Engineer: The target is small ribosomal subunit protein mS25 from Neoptera: MPFMKGKAPIRRTLRYLEAGGLILKERVKVFCVNYNVFGDHHKGARDFVFWHLPQIQYKNPSVQVVTLTNMTPSPYITCFFDTGERMLIDIDSKTKEEVHAHLKKVICKSEYVTHLTPHTIINFP

The starting minibinder is: QKFPGVDKKAARKEILRRLKEDPNLKLLYEKVKDLSDEKFDRIIDKLAEQMKENPNAWNAAIEVIIEELYGQ

In silico complex, binder last:
């Protein structure tokens, strides 16, 4: 049976994990999302954590993925590199799709986004 | 008070326990469990310095751990 009636889509979650996600640059060691559980300007971050972060974790088993909640007035992502460098990505008031698309441009392996120029630090808007 | 307000041995034990019990923090646990006493004590000192009254003490602890492991 390719699906189950009346149950949370656990098999779709596994299929979903394999179907999407991003392959982060090899230098990324920690992928940290900071956001609040309330607030409209954090909604995109919450939705990104719910829908897209599991795919990223699945596709990048050597990266420590972390969520930190209720510590910041504005949501952001911090990527820590093996060199001690970090990239801070402001995601305030962005949709989950805008967040995902931006990450694809700036922190993923070039073969995954071959037509884009990678950036080290970038602000939305 | 004999100590400067933080029992480092108890804090270390609790941090390791909390990291080990969360499967999403497995990679941090693997790095932290093998830290030298000096580096672990530095993490605890930074927590005590920055966390006078913090309702999100564990999230703050995770942030300090990440900074000590991967910060400049």
């Amino acid at each position: 049976m390719p699906f189950m009636k009346g149950k949370a889509p656990i098999r779709r979650t596994l299929r979903y994990l394999e179907a999407g996600g991003l392959i982060l640059k090899e230098r990324v060691k920690v992928f940290c999302v900071n956001y609040n559980v309330f607030g409209d300007h954090h909604k995109g971050a919450r939705d990104f954590v719910f829908w897209h972060l599991p795919q990223i974790q699945y596709k990048n088993p050597s990266v420590q993925v972390v969520t930190l909640t209720n510590m910041t007035p504005s949501p952001y992502i911090t990527c820590f590199f093996d060199t001690g460098e970090r990239m801070l990505i402001d995601i305030d008031s962005k949709t989950k799709e805008e967040v995902h698309a931006h990450l694809k441009k700036v922190i993923c392996k070039s073969e995954y986004v071959t037509h884009l120029t990678p950036h080290t630090i970038i602000n939305f808007p | 008070q004999k100590f400067p307000g933080v029992d480092k041995k108890a804090a270390r034990k609790e941090i390791l326990r909390r990291l080990k019990e969360d499967p999403n923090l497995k990679l941090l646990y693997e790095k932290v469990k093998d830290l030298s006493d000096e580096k672990f004590d530095r993490i605890i000192d930074k927590l005590a310095e920055q966390m006078k009254e913090n309702p999100n003490a564990w999230n703050a602890a995770i942030e300090v751990i990440i900074e000590e492991l991967y910060g400049q």

All structures and binding outcomes here are computed, not measured.

How would binding shift with the binder loop substitutions N24Q, L25N and G71Y?

Analyst: The starting design has no reliable placement on the target, so the original contacts are unknown. Binding would likely weaken. The mutant cannot be placed either, leaving the loss unexplained. The starting design remains the parent, the one we build on.

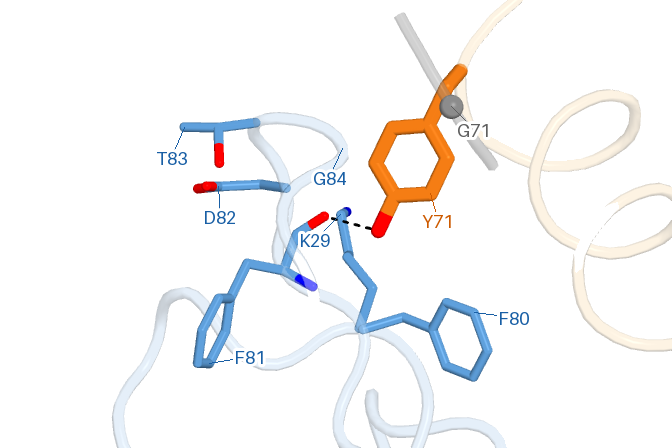
G71Y is overlaid near target K29, F80, D82 and G84, with the old residue gray, the new one orange and target residues blue. These views use one predicted model apiece and draw its polar contacts as dashes; the text goes by what most predictions agree on, which may be fewer bonds.

Engineer: Is L27I in helix 2 with E67P in helix 4 a downgrade?

Analyst: Yes, a predicted downgrade, again without a trustworthy binding position. Proline may disrupt helix 4, but its effect cannot be separated from that of L27I.

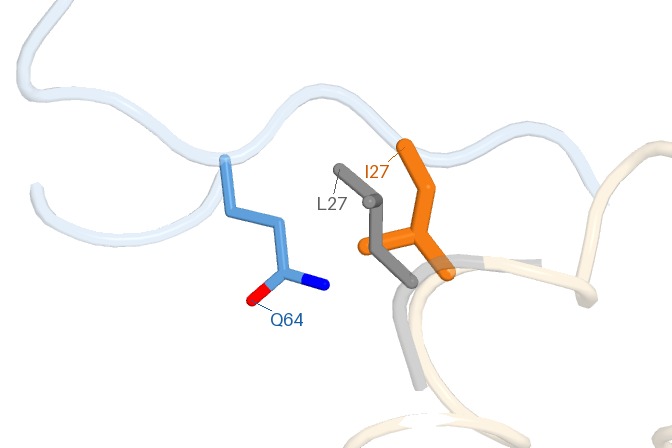
L27I is overlaid beside target Q64.

Engineer: Is E63Q, in helix 4, predicted to improve on the parent?

Analyst: Yes, and it becomes the parent. The binder now has a credible position, with its Q63 against target L68 and M71. Removing a negative charge probably makes the side chain easier to bury beside these hydrophobic residues.

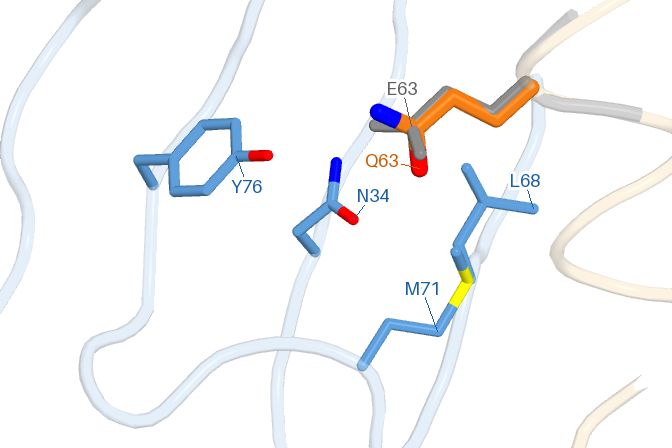
E63Q is shown with target N34, L68, M71 and Y76.

Engineer: Binder L27 rests against target S62, V63 and Q64, with a backbone hydrogen bond to Q64. The binder's terminal Q72 touches target G84. Should L27T with Q72N bind worse?

Analyst: Yes, it should bind worse than the parent, and its placement becomes uncertain. Shorter, more polar threonine may fill the leucine site poorly, though Q72N could also contribute.

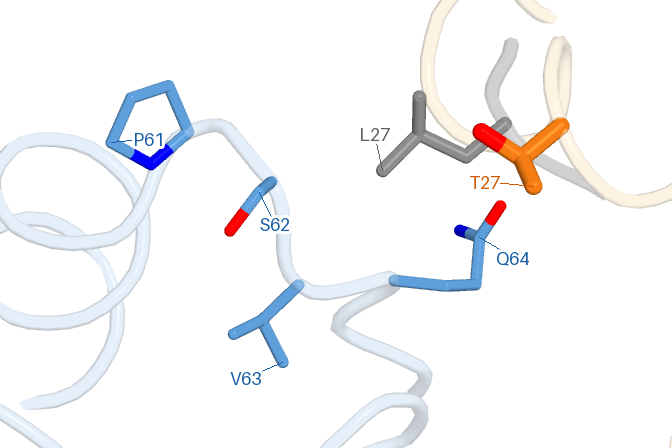
L27T is shown with target P61, S62, V63 and Q64.

Engineer: Evaluate the effect of A11L with N59Q on affinity.

Analyst: Binder A11, in helix 1, has no persistent target contact. Binder N59, in helix 4, touches target L68 and M71 and hydrogen-bonds to the backbone and side chain of target T69. Predicted affinity increases, and both substitutions carry forward. Q59 retains the packing and the backbone bond. Its extra reach may fit better, or L11 may stabilize the binder.

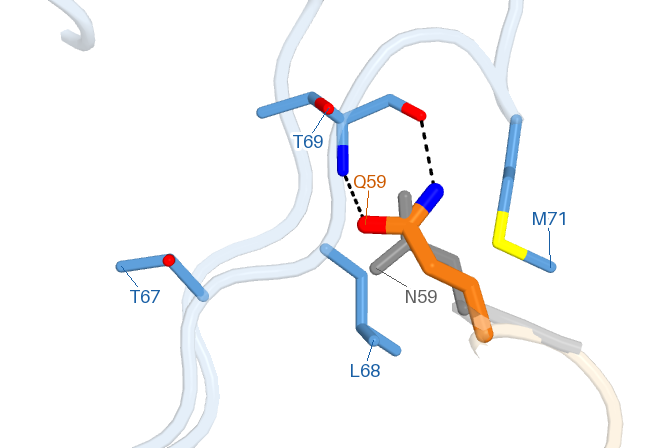
N59Q is shown with target T67, L68, T69 and M71.

Engineer: Binder A57, in helix 4, has no lasting target contact. How would binding shift with A57G?

Analyst: It would probably strengthen, making this the parent. Glycine adds no steady contact, and binder Q59 loses its packing with target M71, so the contacts do not explain the gain.

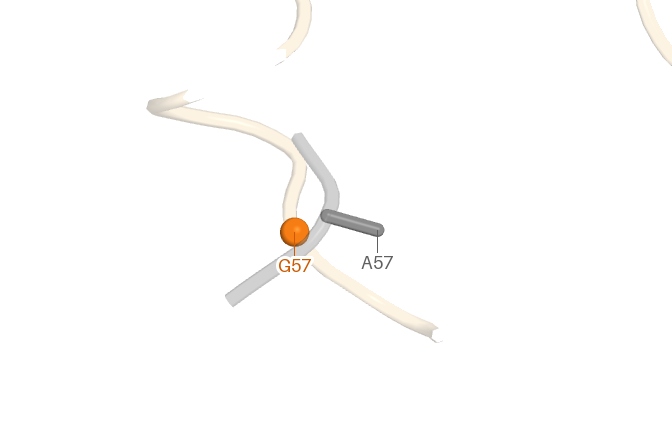
A57G is shown with no target residue close enough to draw.

Engineer: Binder I62, in helix 4, leans on target L68. Is I62V a downgrade?

Analyst: No, essentially a lateral move in the prediction, so the parent keeps isoleucine. Valine still reaches target L68, suggesting that a slightly smaller hydrophobic side chain suffices.

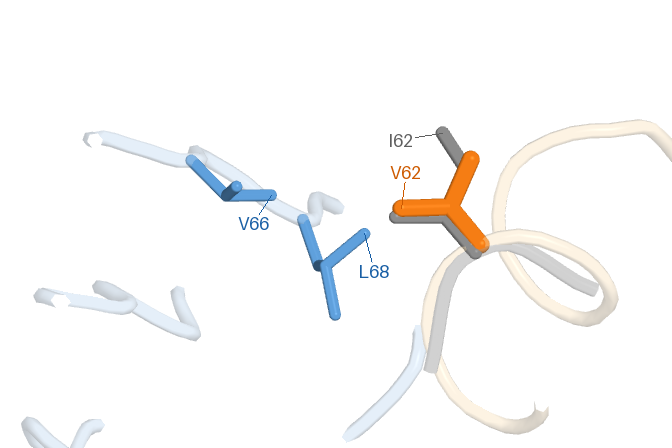
I62V is shown with target V66 and L68.

Engineer: Neither binder P4, in a loop, nor V32, in helix 2, consistently touches the target. Is P4D with V32A predicted to be an improvement?

Analyst: No, a step backward. Neither replacement engages the target. Losing proline's rigidity or valine's bulk might loosen the binder's fold, but the contacts offer no explanation.

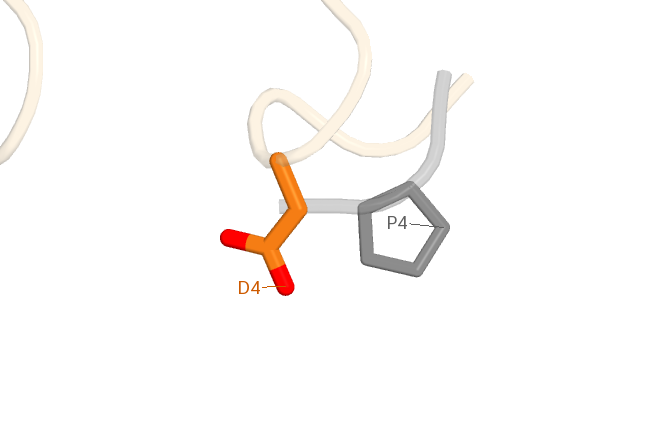
P4D is overlaid with no target residue close enough to draw.

Engineer: Binder A60, in helix 4, just grazes target M71. Should A60R bind worse than the parent?

Analyst: Yes, it is expected to bind far worse. Binder R60 and Q59 now both lie against target M71, but binder I62 loses target L68, and binder E67 loses target F80. In this parent, accommodating arginine may shift the helix away from its other partners.

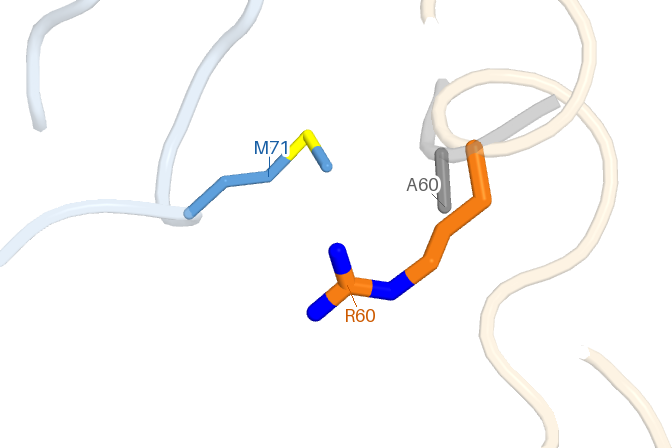
A60R is shown beside target M71.

Engineer: Evaluate the effect of Q59H with Y70D on affinity.

Analyst: In the parent, binder Q59 touches target L68 and bonds to the backbone and side chain of target T69. Binder Y70, in helix 4, covers target K29, V30 and F80. Predicted affinity drops sharply, and no dependable placement remains. Histidine may miss the hydrogen bonds, while aspartate puts a charge where an aromatic ring meets a largely hydrophobic patch. Either could be responsible.

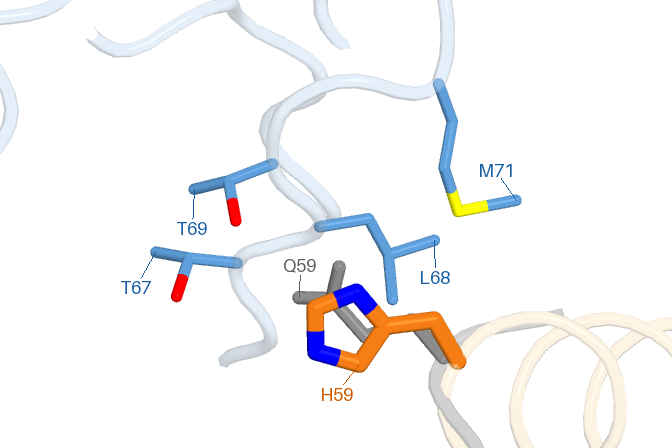
Q59H is overlaid on the parent's pose near target T67, L68, T69 and M71.

Engineer: Binder L27 still meets target S62 through Q64, and binder Q59 meets target L68 and T69. How would binding shift with L27Y and Q59M?

Analyst: It would likely weaken greatly, and the mutant cannot be positioned reliably. Tyrosine may be too bulky for the leucine site, and methionine lacks glutamine's hydrogen-bonding amide. Their separate effects are unknown.

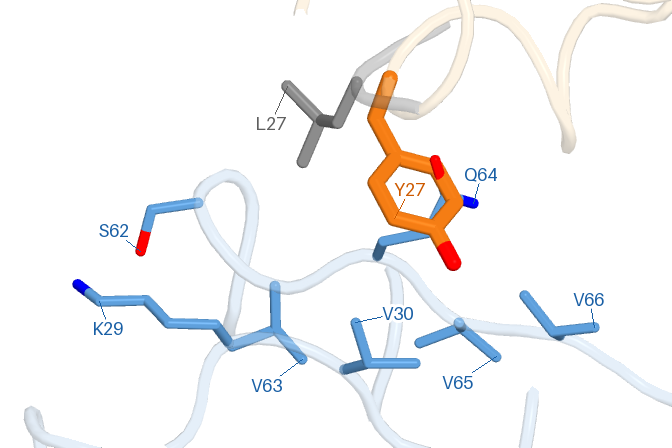
L27Y is overlaid on the parent's pose near target K29, V30 and S62 through V66.

Engineer: Binder F3, in a loop, and I44, in helix 3, have no stable target contacts. Is F3Y with I44Y a downgrade?

Analyst: No, a predicted upgrade, and both carry forward. Neither tyrosine holds a target contact, but binder N24 gains a hydrogen bond to target Q57, and binder N56 and Q59 gain packing with target M71. The benefit may come indirectly, through an adjustment of the binder's fold.

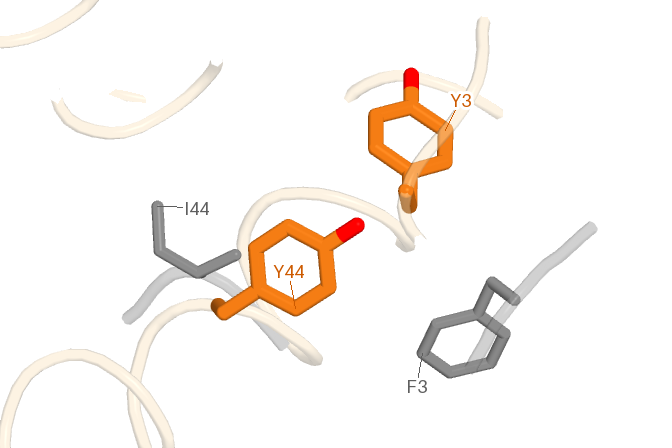
F3Y and I44Y are overlaid with no target residue close enough to draw.

Engineer: Binder K31, in helix 2, has no regular partner on the target. Is K31A predicted to be an improvement?

Analyst: No, roughly equal, so the parent stands. Alanine has no such partner either, consistent with a position that contributes little to the interface.

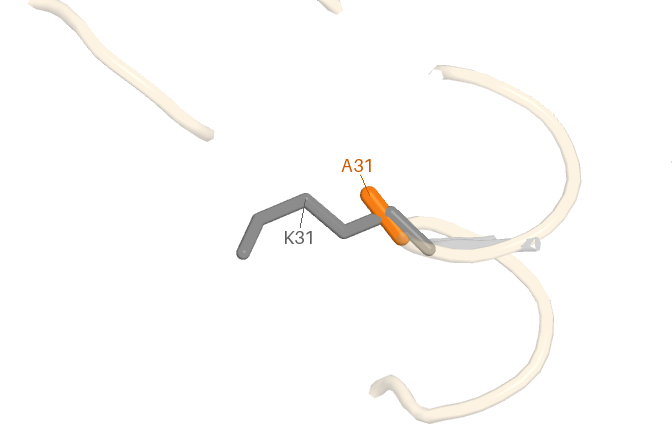
K31A is shown with no target residue close enough to draw.

Engineer: Binder A60 only brushes target M71. Should A60G bind worse?

Analyst: No, it should bind about the same, and the parent is unchanged. Glycine also brushes target M71, so alanine's methyl group probably adds little. Binder I62 loses target L68 without an evident cost.

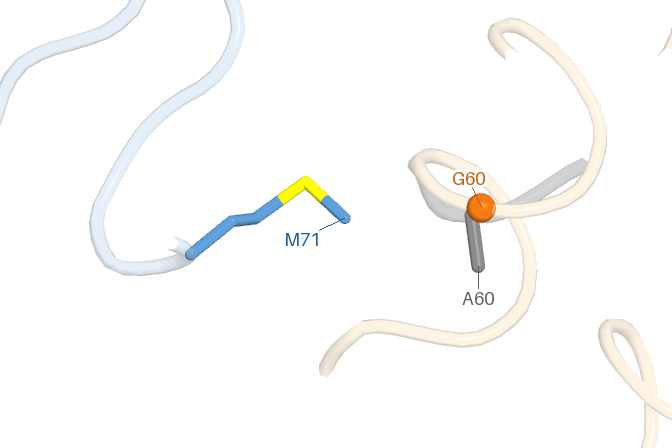
A60G is shown beside target M71.

Engineer: Evaluate the effect of V6M with A60R on affinity.

Analyst: Binder V6, in a loop, has no sustained target contact, and A60 lightly touches target M71. Predicted affinity decreases. M6 gains no steady contact, while R60 settles against target M71. Binder N56 loses both its packing there and its hydrogen bond to the target N70 backbone. Arginine may displace it here, though V6M could also matter.

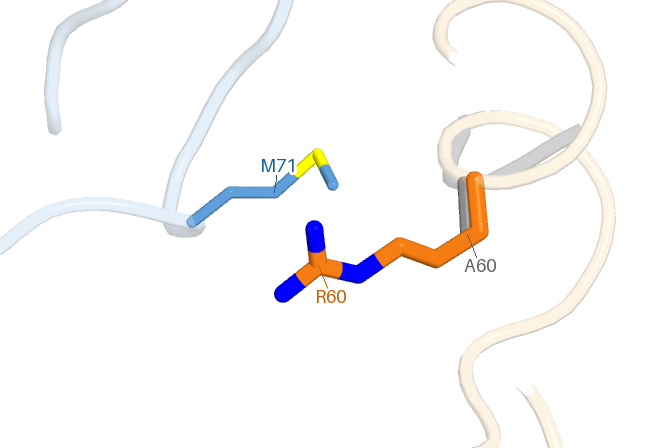
A60R in this double mutant is shown beside target M71.

Engineer: Binder K31 and loop residue E53 lack steady target contacts, and A60 skims target M71. How would binding shift with K31A, E53Q and A60R together?

Analyst: It would probably strengthen, and all three enter the parent. R60 lies against target M71, A31 and Q53 gain no lasting contacts, and binder Q72 loses target G84. The contacts lost in the earlier arginine mutants survive, so arginine's effect may depend on the surrounding sequence. K31A alone is neutral and E53Q is never isolated, so no single substitution earns the credit.

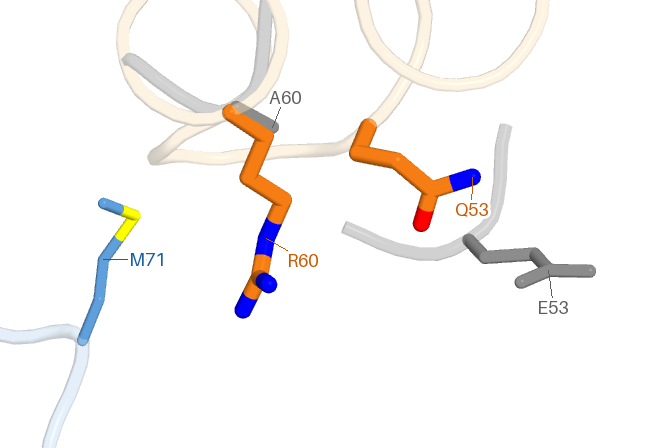
A60R and E53Q are shown with target M71.

Engineer: Binder Q59 touches target L68 and M71 and bonds to the target T69 backbone. Binder I66, in helix 4, sits against target V30, V66 and F80. Is Q59S with I66M a downgrade?

Analyst: Yes, a large predicted downgrade. S59 keeps the packing but loses the hydrogen bond, probably because serine is too short. M66 trades target V30 for C32, perhaps fitting less snugly than branched isoleucine. Either change may be costly, and new packing of binder N24 with target Q57 and binder Q72 with target G84 does not compensate.

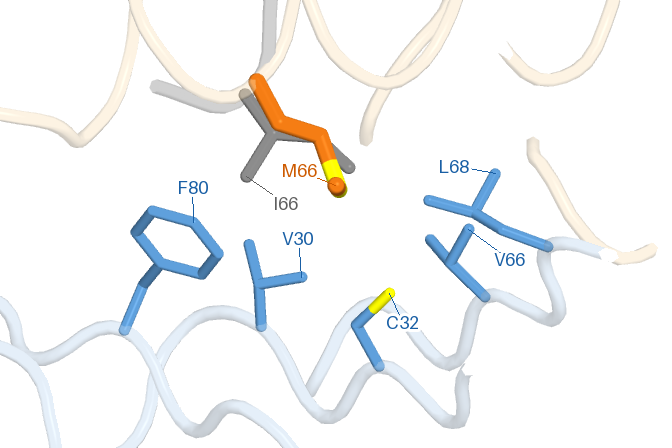
I66M is shown with target V30, C32, V66, L68 and F80.

Engineer: Which design is best overall?

Analyst: The one carrying F3Y, A11L, K31A, I44Y, E53Q, A57G, N59Q, A60R and E63Q. It has a confidently modelled interface and is predicted to bind far better than the start: QKYPGVDKKALRKEILRRLKEDPNLKLLYEAVKDLSDEKFDRIYDKLAEQMKQNPNGWQRAIQVIIEELYGQ

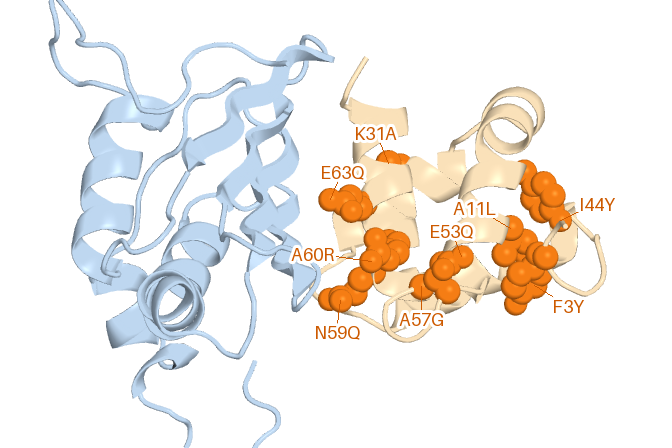
The whole complex shows the target in pale blue and the binder in pale orange, with side chains that differ from the start as orange spheres.

Engineer: What does this target want from a binder?

Analyst: The predictions favor a helix lying along the target's hydrophobic V30, V66, L68, M71 and F80. On the binder, they favor neutral glutamine over glutamate at 63 and accept isoleucine or valine at 62, both beside target L68. Binder I66 and Y70 supply branched and aromatic packing around target V30 and F80, with binder E67 also touching F80. At 59, they favor an amide that reaches the target T69 backbone, while nearby binder N56 bonds to the target N70 backbone.

A second patch uses binder N24, L27 and L28, whose backbones bond to target Q64. The leucines add packing, and N24 also bonds to target Q57.

The predictions disfavor mutants that replace L27, remove the amide at 59, or introduce M66, P67 or D70, although each comes paired with other substitutions. Arginine at 60 is favored only in a combination that preserves neighboring contacts. Positions away from the interface also bring predicted gains, possibly by shaping how the binder presents these two patches.